# Minibinder variants against a Cro/C1-type HTH protein

The target is a Cro/C1-type HTH DNA-binding domain-containing protein from Bacillales.

Target sequence: MVIRIKLKEILSNKGISQKELKKMIDKKYYNGEDKFRTATISEIYNNQRKSINKNHLEMIYNTLELKSMDELIEVIEE

Starting binder sequence: SAYERAERKVERIFDQAFRFFDDPSEAIKEVLKRAILRLAERRRSIPAFRTAEGRRRFADRMMGKLRRRAAAQ

This is the structural model for those sequences.
Amino acid sequence: MVIRIKLKEILSNKGISQKELKKMIDKKYYNGEDKFRTATISEIYNNQRKSINKNHLEMIYNTLELKSMDELIEVIEE
Amino acid sequence: SAYERAERKVERIFDQAFRFFDDPSEAIKEVLKRAILRLAERRRSIPAFRTAEGRRRFADRMMGKLRRRAAAQ
């Protein structure tokens, strides 16, 4: 069983780049300042993290206006 | 038994969830519950999983274990 973040799929479906997502997060949470780390987005996008910060997950969820956590997280049976 | 193997698979999901998330939110817990229901639905040959009620009881019981584990630490 594997827990996976579906950020790549979401961004593809919405036509949003990682760079655009970063700018949207900065606008929503950091008054437009360059504060949200690009590396955080790329690591989540590529499922390279061993754990995920709850605040980062919420920021992404809210910024992309998702309607259910099922859109962002999946549990895959091997 | 097949039932016991299903339980162990769910327990492994919980182990991964605690390592992967700092503090699983209620929204994340709902994702886990739906995953358990899917796991049970794929195993309808197990008598306890033949009906929706049986699968729901299994998922509720496993989620009770998760919540007790979260409350302990």

All structures and binding outcomes described here are computed predictions, not measurements.

## Design 1: F21H + D22M

With the starting binder as the current lead, is the predicted effect of F21H + D22M on affinity positive, negative, or null?

Strongly negative. The binder's F21, in the loop after helix 1, rests against the target's hydrophobic I3, L57 and I73. Histidine only grazes target I52 and K54, while the new methionine reaches I3 and L57, where aspartate had no lasting contact. Methionine apparently cannot stand in for the lost ring, though the two effects are not separated.

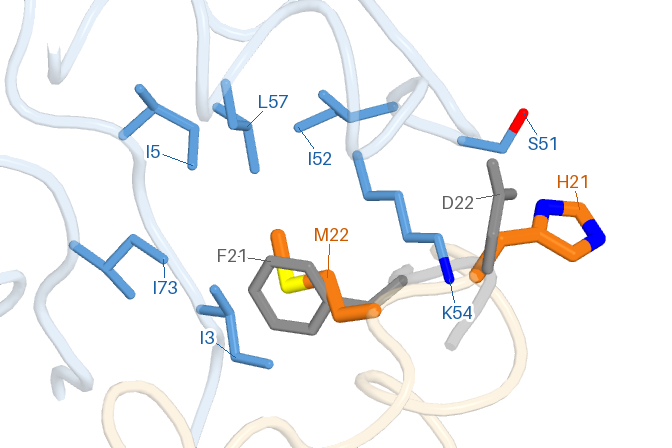
F21H + D22M near target I3, I52, K54, L57 and I73, with old side chains gray, new ones orange and target residues blue. These views use one predicted model apiece and draw its polar contacts as dashes; the text counts only contacts that most of the models share.

## Design 2: Q16I + V31R

How should Q16I + V31R rank against the current lead in predicted binding?

Far below it. In the lead, binder Q16 hydrogen-bonds to the backbone of target M1, and V31 on helix 2 sits against target M69, D70 and I73. The variant cannot be placed reliably on the target. Isoleucine cannot make that hydrogen bond, and arginine brings bulk and charge to a largely nonpolar patch, so either could be responsible.

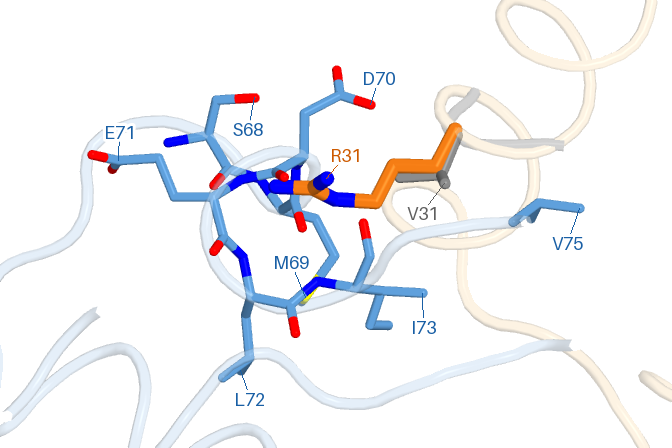
V31R, with the variant overlaid on the earlier design's pose, near target M69, D70, I73 and V75.

## Design 3: I28E

How does I28E affect this binder compared with the current lead?

It probably underperforms by a wide margin. I28 on binder helix 2 leans on target I73, whereas glutamate only brushes target K54, L57 and I73. Binder I13 also loses its contact with target V75. The likely cost is putting a carboxylate, which prefers water, beside a hydrophobic surface.

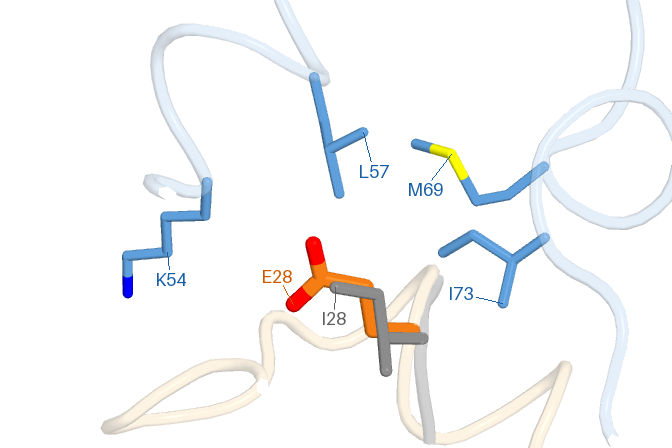
I28E beside target K54, L57, M69 and I73.

## Design 4: Q16K + R43E

Is Q16K + R43E expected to have a positive, negative, or null effect on affinity?

Negative. Lysine at binder position 16 keeps the hydrogen bond to the backbone of target M1 and adds packing against that residue. Binder loop residue R43 forms a salt bridge with target E77, but its replacement makes no stable contact. Reversing the charge near an acidic partner is the more plausible cause, although neither mutation is tested alone.

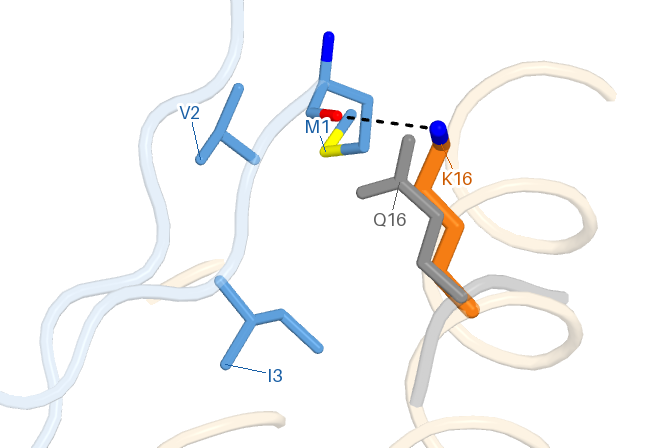
Q16K beside target M1, V2 and I3.

## Design 5: I13H + R43H

Where does I13H + R43H rank against the current lead in modelled binding?

Far below it. The lead's I13, on helix 1, touches target M1 and V75, and its R43 pairs with target E77. No trustworthy arrangement emerges for the variant, so its contacts are unknown. Histidine is more polar than isoleucine and, unlike arginine, mostly neutral, which could undermine both sites.

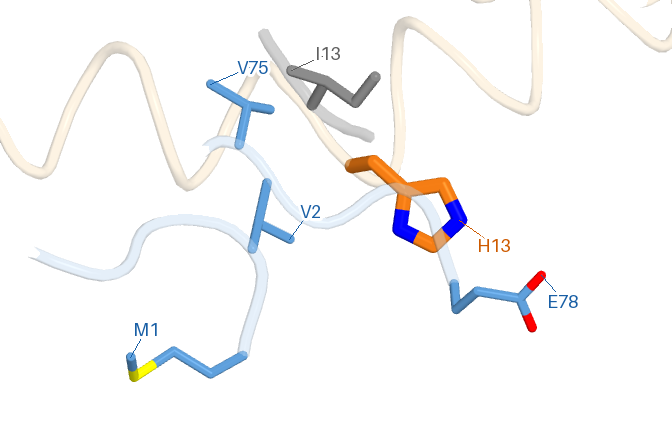
I13H near target M1, V2, V75 and E78.

## Design 6: R19E

How does the binder fare with R19E, compared with the current lead?

It probably matches the lead, and the mutation is not kept. Position 19 on binder helix 1 only skims target K50 and S51, whether it holds arginine or glutamate. The side chain seems too peripheral for its charge to matter.

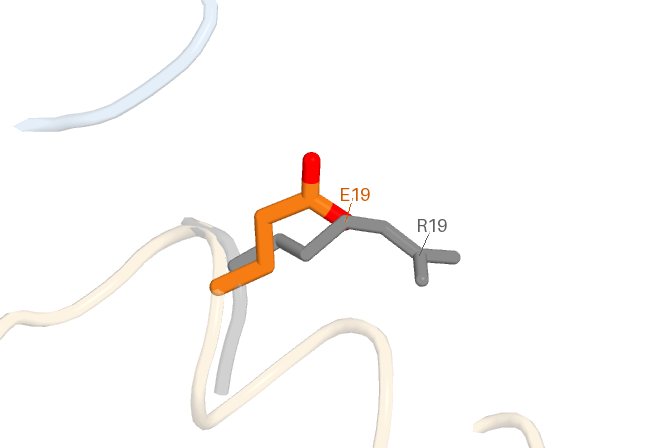
R19E, with no target residue near enough to be drawn.

## Design 7: F21A

Is the computed effect of F21A on affinity positive, negative, or null?

Strongly negative. Alanine gives up the ring's contacts with target I3, L57 and I73 and meets K54 instead. The neighboring binder residue F20 also loses target I5 and K50. This single mutation shows that F21 matters in its own right, presumably because a methyl group cannot span the hydrophobic patch.

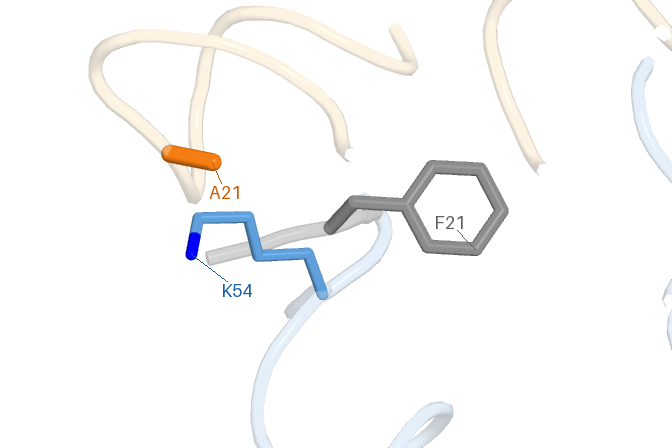
F21A beside target K54, with the old binder overlaid on the new pose.

## Design 8: Q16F + A35L

How should Q16F + A35L rank against the current lead in predicted binding?

Far below it. In the lead, Q16 hydrogen-bonds to the backbone of target M1, and the small A35 on helix 2 fits against target V75. The variant's position on the target is too uncertain to read contacts from. Phenylalanine lacks glutamine's amide and leucine may crowd V75, but the blame cannot be divided.

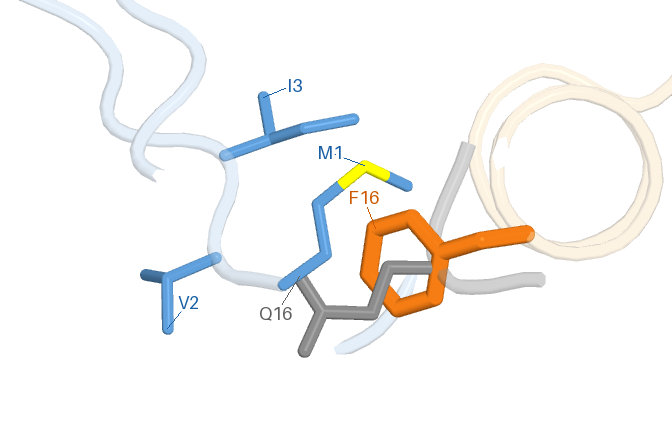
Q16F beside target M1, V2 and I3.

## Design 9: I13L

How does I13L affect this binder compared with the current lead?

It probably outperforms the starting binder, and it becomes the current lead. Leucine keeps isoleucine's contacts from helix 1 to target M1 and V75 and adds target I3. The two side chains are equal in size, so the gain plausibly comes from shape: leucine branches farther from the backbone, and it also suits helices better.

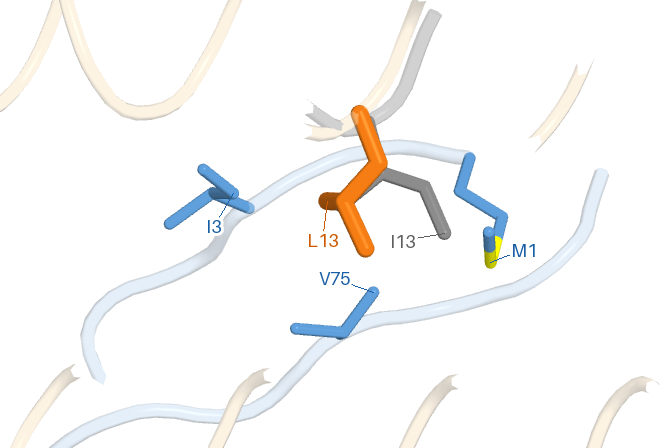
I13L among target M1, I3 and V75.

## Design 10: L13Y + I28F

Is the predicted effect of L13Y + I28F on affinity positive, negative, or null?

Strongly negative. Tyrosine at binder position 13 keeps target M1 but loses I3 and V75. Phenylalanine at 28 adds target V75 to the existing I73 contact, yet binder F21 loses target I3 and binder V31 loses I73. Together, the larger rings may disrupt a closely fitted hydrophobic layer.

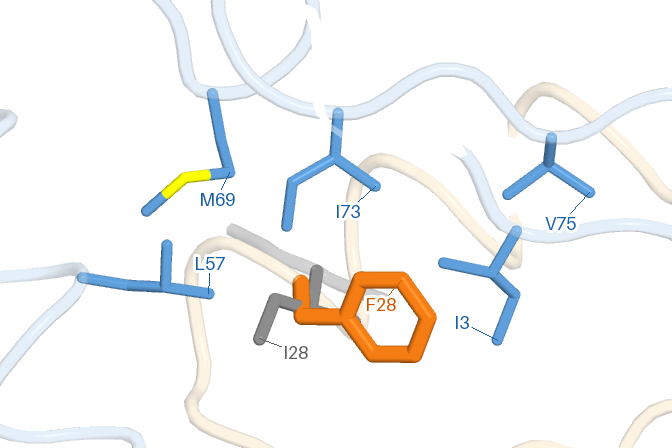
I28F near target I3, L57, M69, I73 and V75.

## Design 11: A27L + R43H

Where does A27L + R43H rank against the current lead in computed binding?

Below it. On binder helix 2, leucine keeps alanine's contact with target M69 and also reaches Y61. Histidine at 43 reduces the salt bridge with target E77 to a hydrogen bond, and binder I28 and L39 lose target I73 and M1, respectively. These losses seem to outweigh the added packing, though neither mutation is isolated.

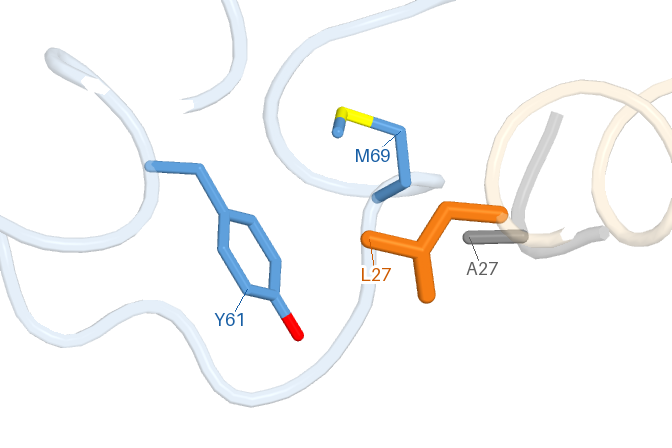
A27L beside target Y61 and M69.

## Design 12: D23E

How does the binder fare with D23E, compared with the current lead?

It probably matches the lead, which stays in place. D23 in the binder's loop forms a salt bridge with target K54, whereas the longer glutamate hardly meets it. The bridge appears to contribute little, as is common for ion pairs exposed to water.

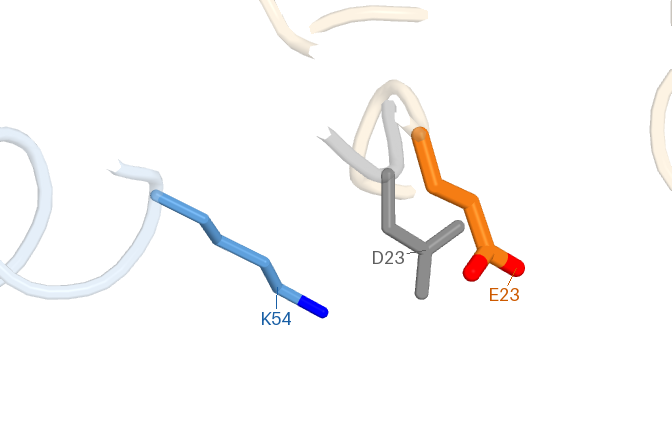
D23E beside target K54.

## Design 13: F20M + R38M

Is F20M + R38M expected to have a positive, negative, or null effect on affinity?

Roughly null, so neither is kept. F20, at the end of binder helix 1, touches target I3, I5, K50 and I52. Methionine retains I3 and I52, along with the main-chain hydrogen bond to I52, suggesting that a ring is optional here. On helix 2, R38 only brushes target V75, and its replacement has no consistent contact.

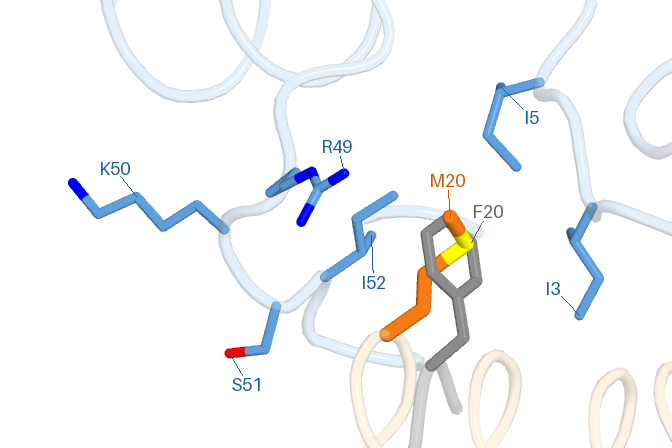
F20M near target I3, I5, K50 and I52.

## Design 14: L39F

How should L39F rank against the current lead in predicted binding?

Above it, so the lead now carries I13L + L39F. Both side chains reach from binder helix 2 to target M1. Elsewhere, binder F20 gains target S51, while binder Q16 loses its hydrogen bond to M1. A broad ring may cover the methionine better, but the contacts do not clearly explain the gain.

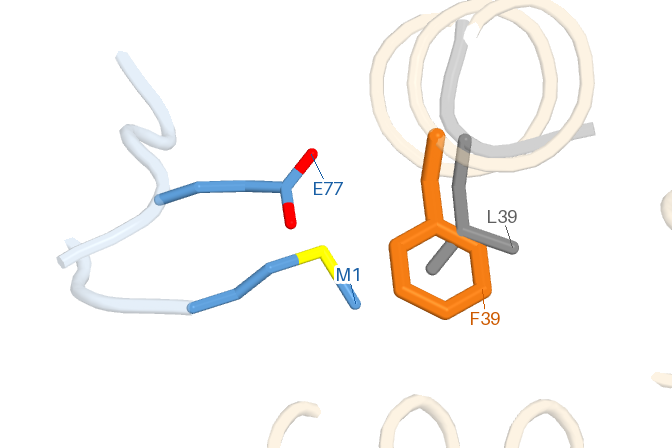
L39F beside target M1 and E77.

## Design 15: A35V + F39P

How does A35V + F39P affect this binder compared with the current lead?

It probably underperforms badly. The lead's A35 and F39 meet target V75 and M1, respectively, but the variant yields no dependable model of the complex. Proline breaks a helix's backbone hydrogen bonding, and valine is bulkier and less helix-friendly than alanine. Either or both could distort helix 2.

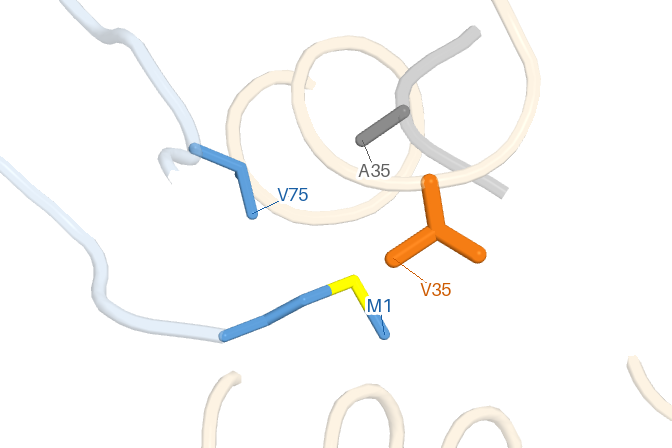
A35V near target M1 and V75, with the variant overlaid on the earlier design's pose.

## Design 16: A2E

Is the computed effect of A2E on affinity positive, negative, or null?

Essentially null, and the lead is unchanged. Position 2 lies at the start of binder helix 1, where neither alanine nor glutamate holds a contact with the target. The added charge presumably faces water.

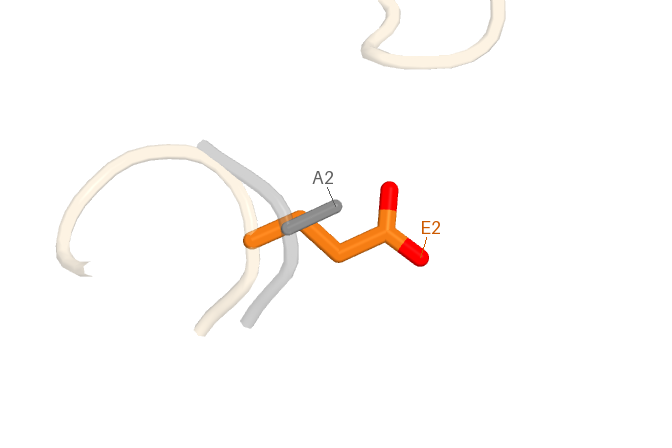
A2E, with no target residue close enough to appear.

## Design 17: V31Y + F39Y

Where does V31Y + F39Y rank against the current lead in modelled binding?

Far below it. Binder Y31 keeps valine's contacts with target M69, D70 and I73, adds V75, and hydrogen-bonds to the backbone of I73 and V75. Binder Y39 keeps target M1 and adds E77, while binder I28 loses target I73. The contacts, mostly gains, do not explain the drop. Crowding or the cost of burying hydroxyl groups might.

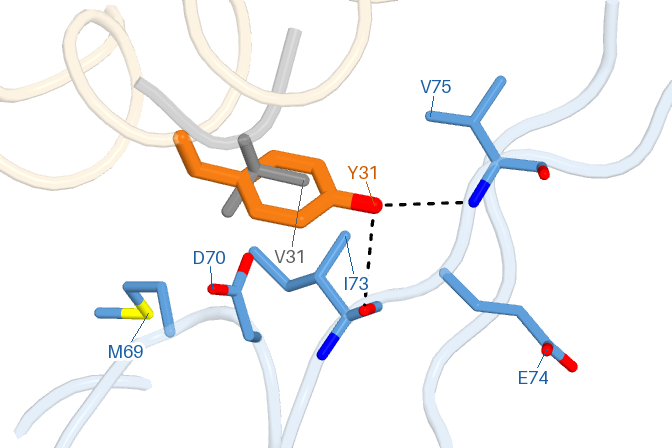
V31Y beside target M69, D70, I73 and V75.

## Design 18: Q16I + F21T

How does the binder fare with Q16I + F21T, compared with the current lead?

It probably falls far short. In this lead, Q16 touches target V2 and I3 and hydrogen-bonds to the I3 backbone; isoleucine keeps only the I3 packing. Binder F21 covers target I3, I52, L57 and I73, whereas threonine merely grazes I52 and K54. Given the F21A result, losing the ring could suffice, though Q16I may contribute.

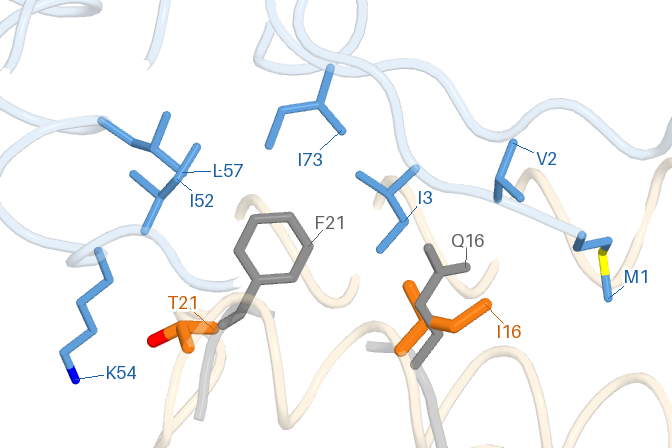
Q16I + F21T near target V2, I3, I52, K54, L57 and I73.

## Design 19: F20L + F39M

Is the predicted effect of F20L + F39M on affinity positive, negative, or null?

Positive, and both are kept. Binder L20 gives up packing on target I5, K50 and S51 but retains I3 and I52, and its main chain now hydrogen-bonds to S51 as well as I52. Binder R19 gains a main-chain bond to target S51, and binder D22 bonds to target I52 and N53. M39, like phenylalanine, rests on target M1. The smaller leucine may let the backbones draw closer, but the credit belongs to the pair.

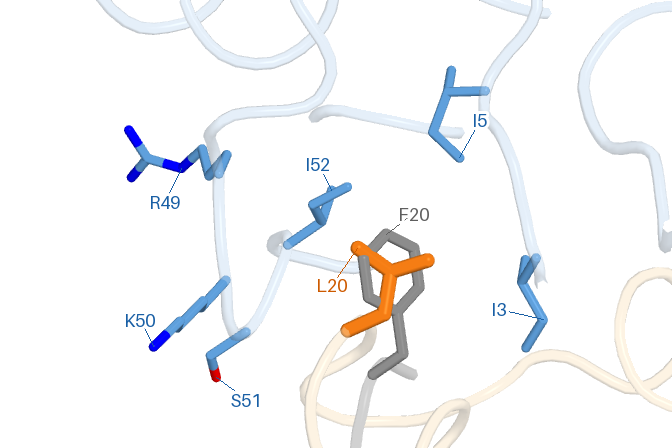
F20L near target I3, I5, K50, S51 and I52.

## What does this target want from a binder?

Design 19 is the best overall. It carries I13L + F20L + F39M and is predicted to bind far better than the starting binder, with a confidently modelled interface.

Final binder sequence: SAYERAERKVERLFDQAFRLFDDPSEAIKEVLKRAILRMAERRRSIPAFRTAEGRRRFADRMMGKLRRRAAAQ

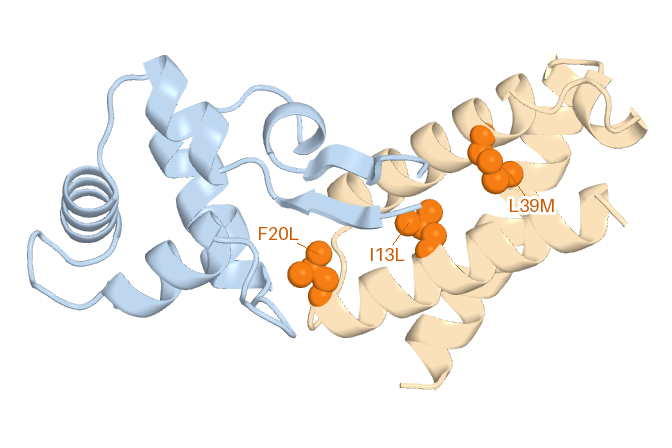
The final complex, with the target pale blue, the binder pale orange and side chains that differ from the start as orange spheres.

The predictions favor a closely fitted hydrophobic face. Binder F21 spans target I3, I5, I52, L57 and I73, and binder I28 meets M69 and I73; single mutations support the importance of both. Leucine is preferred at binder position 13, against target M1, I3 and V75. The binder's compact A27, V31 and A35 cover target M69, D70 and V75, and phenylalanine or methionine at 39 suits target M1. Position 20 accepts a nonaromatic hydrophobic side chain.

Around this face, the favored design hydrogen-bonds through Q16 to the backbone of target I3, and through R19, L20 and D22 to the target's S51–N53 loop. Its R34 pairs with target D70, and R42 and R43 with E77. The changes tried at binder positions 2, 19 and 23 make little predicted difference.

The predictions disfavor a small or polar residue at 21 and an acidic one at 28. Paired mutations also suggest avoiding bulky residues at 31 and 35, polar rings at 13, proline in helix 2 and loss of the positive charge at 43. Extra contacts alone do not ensure better predicted binding.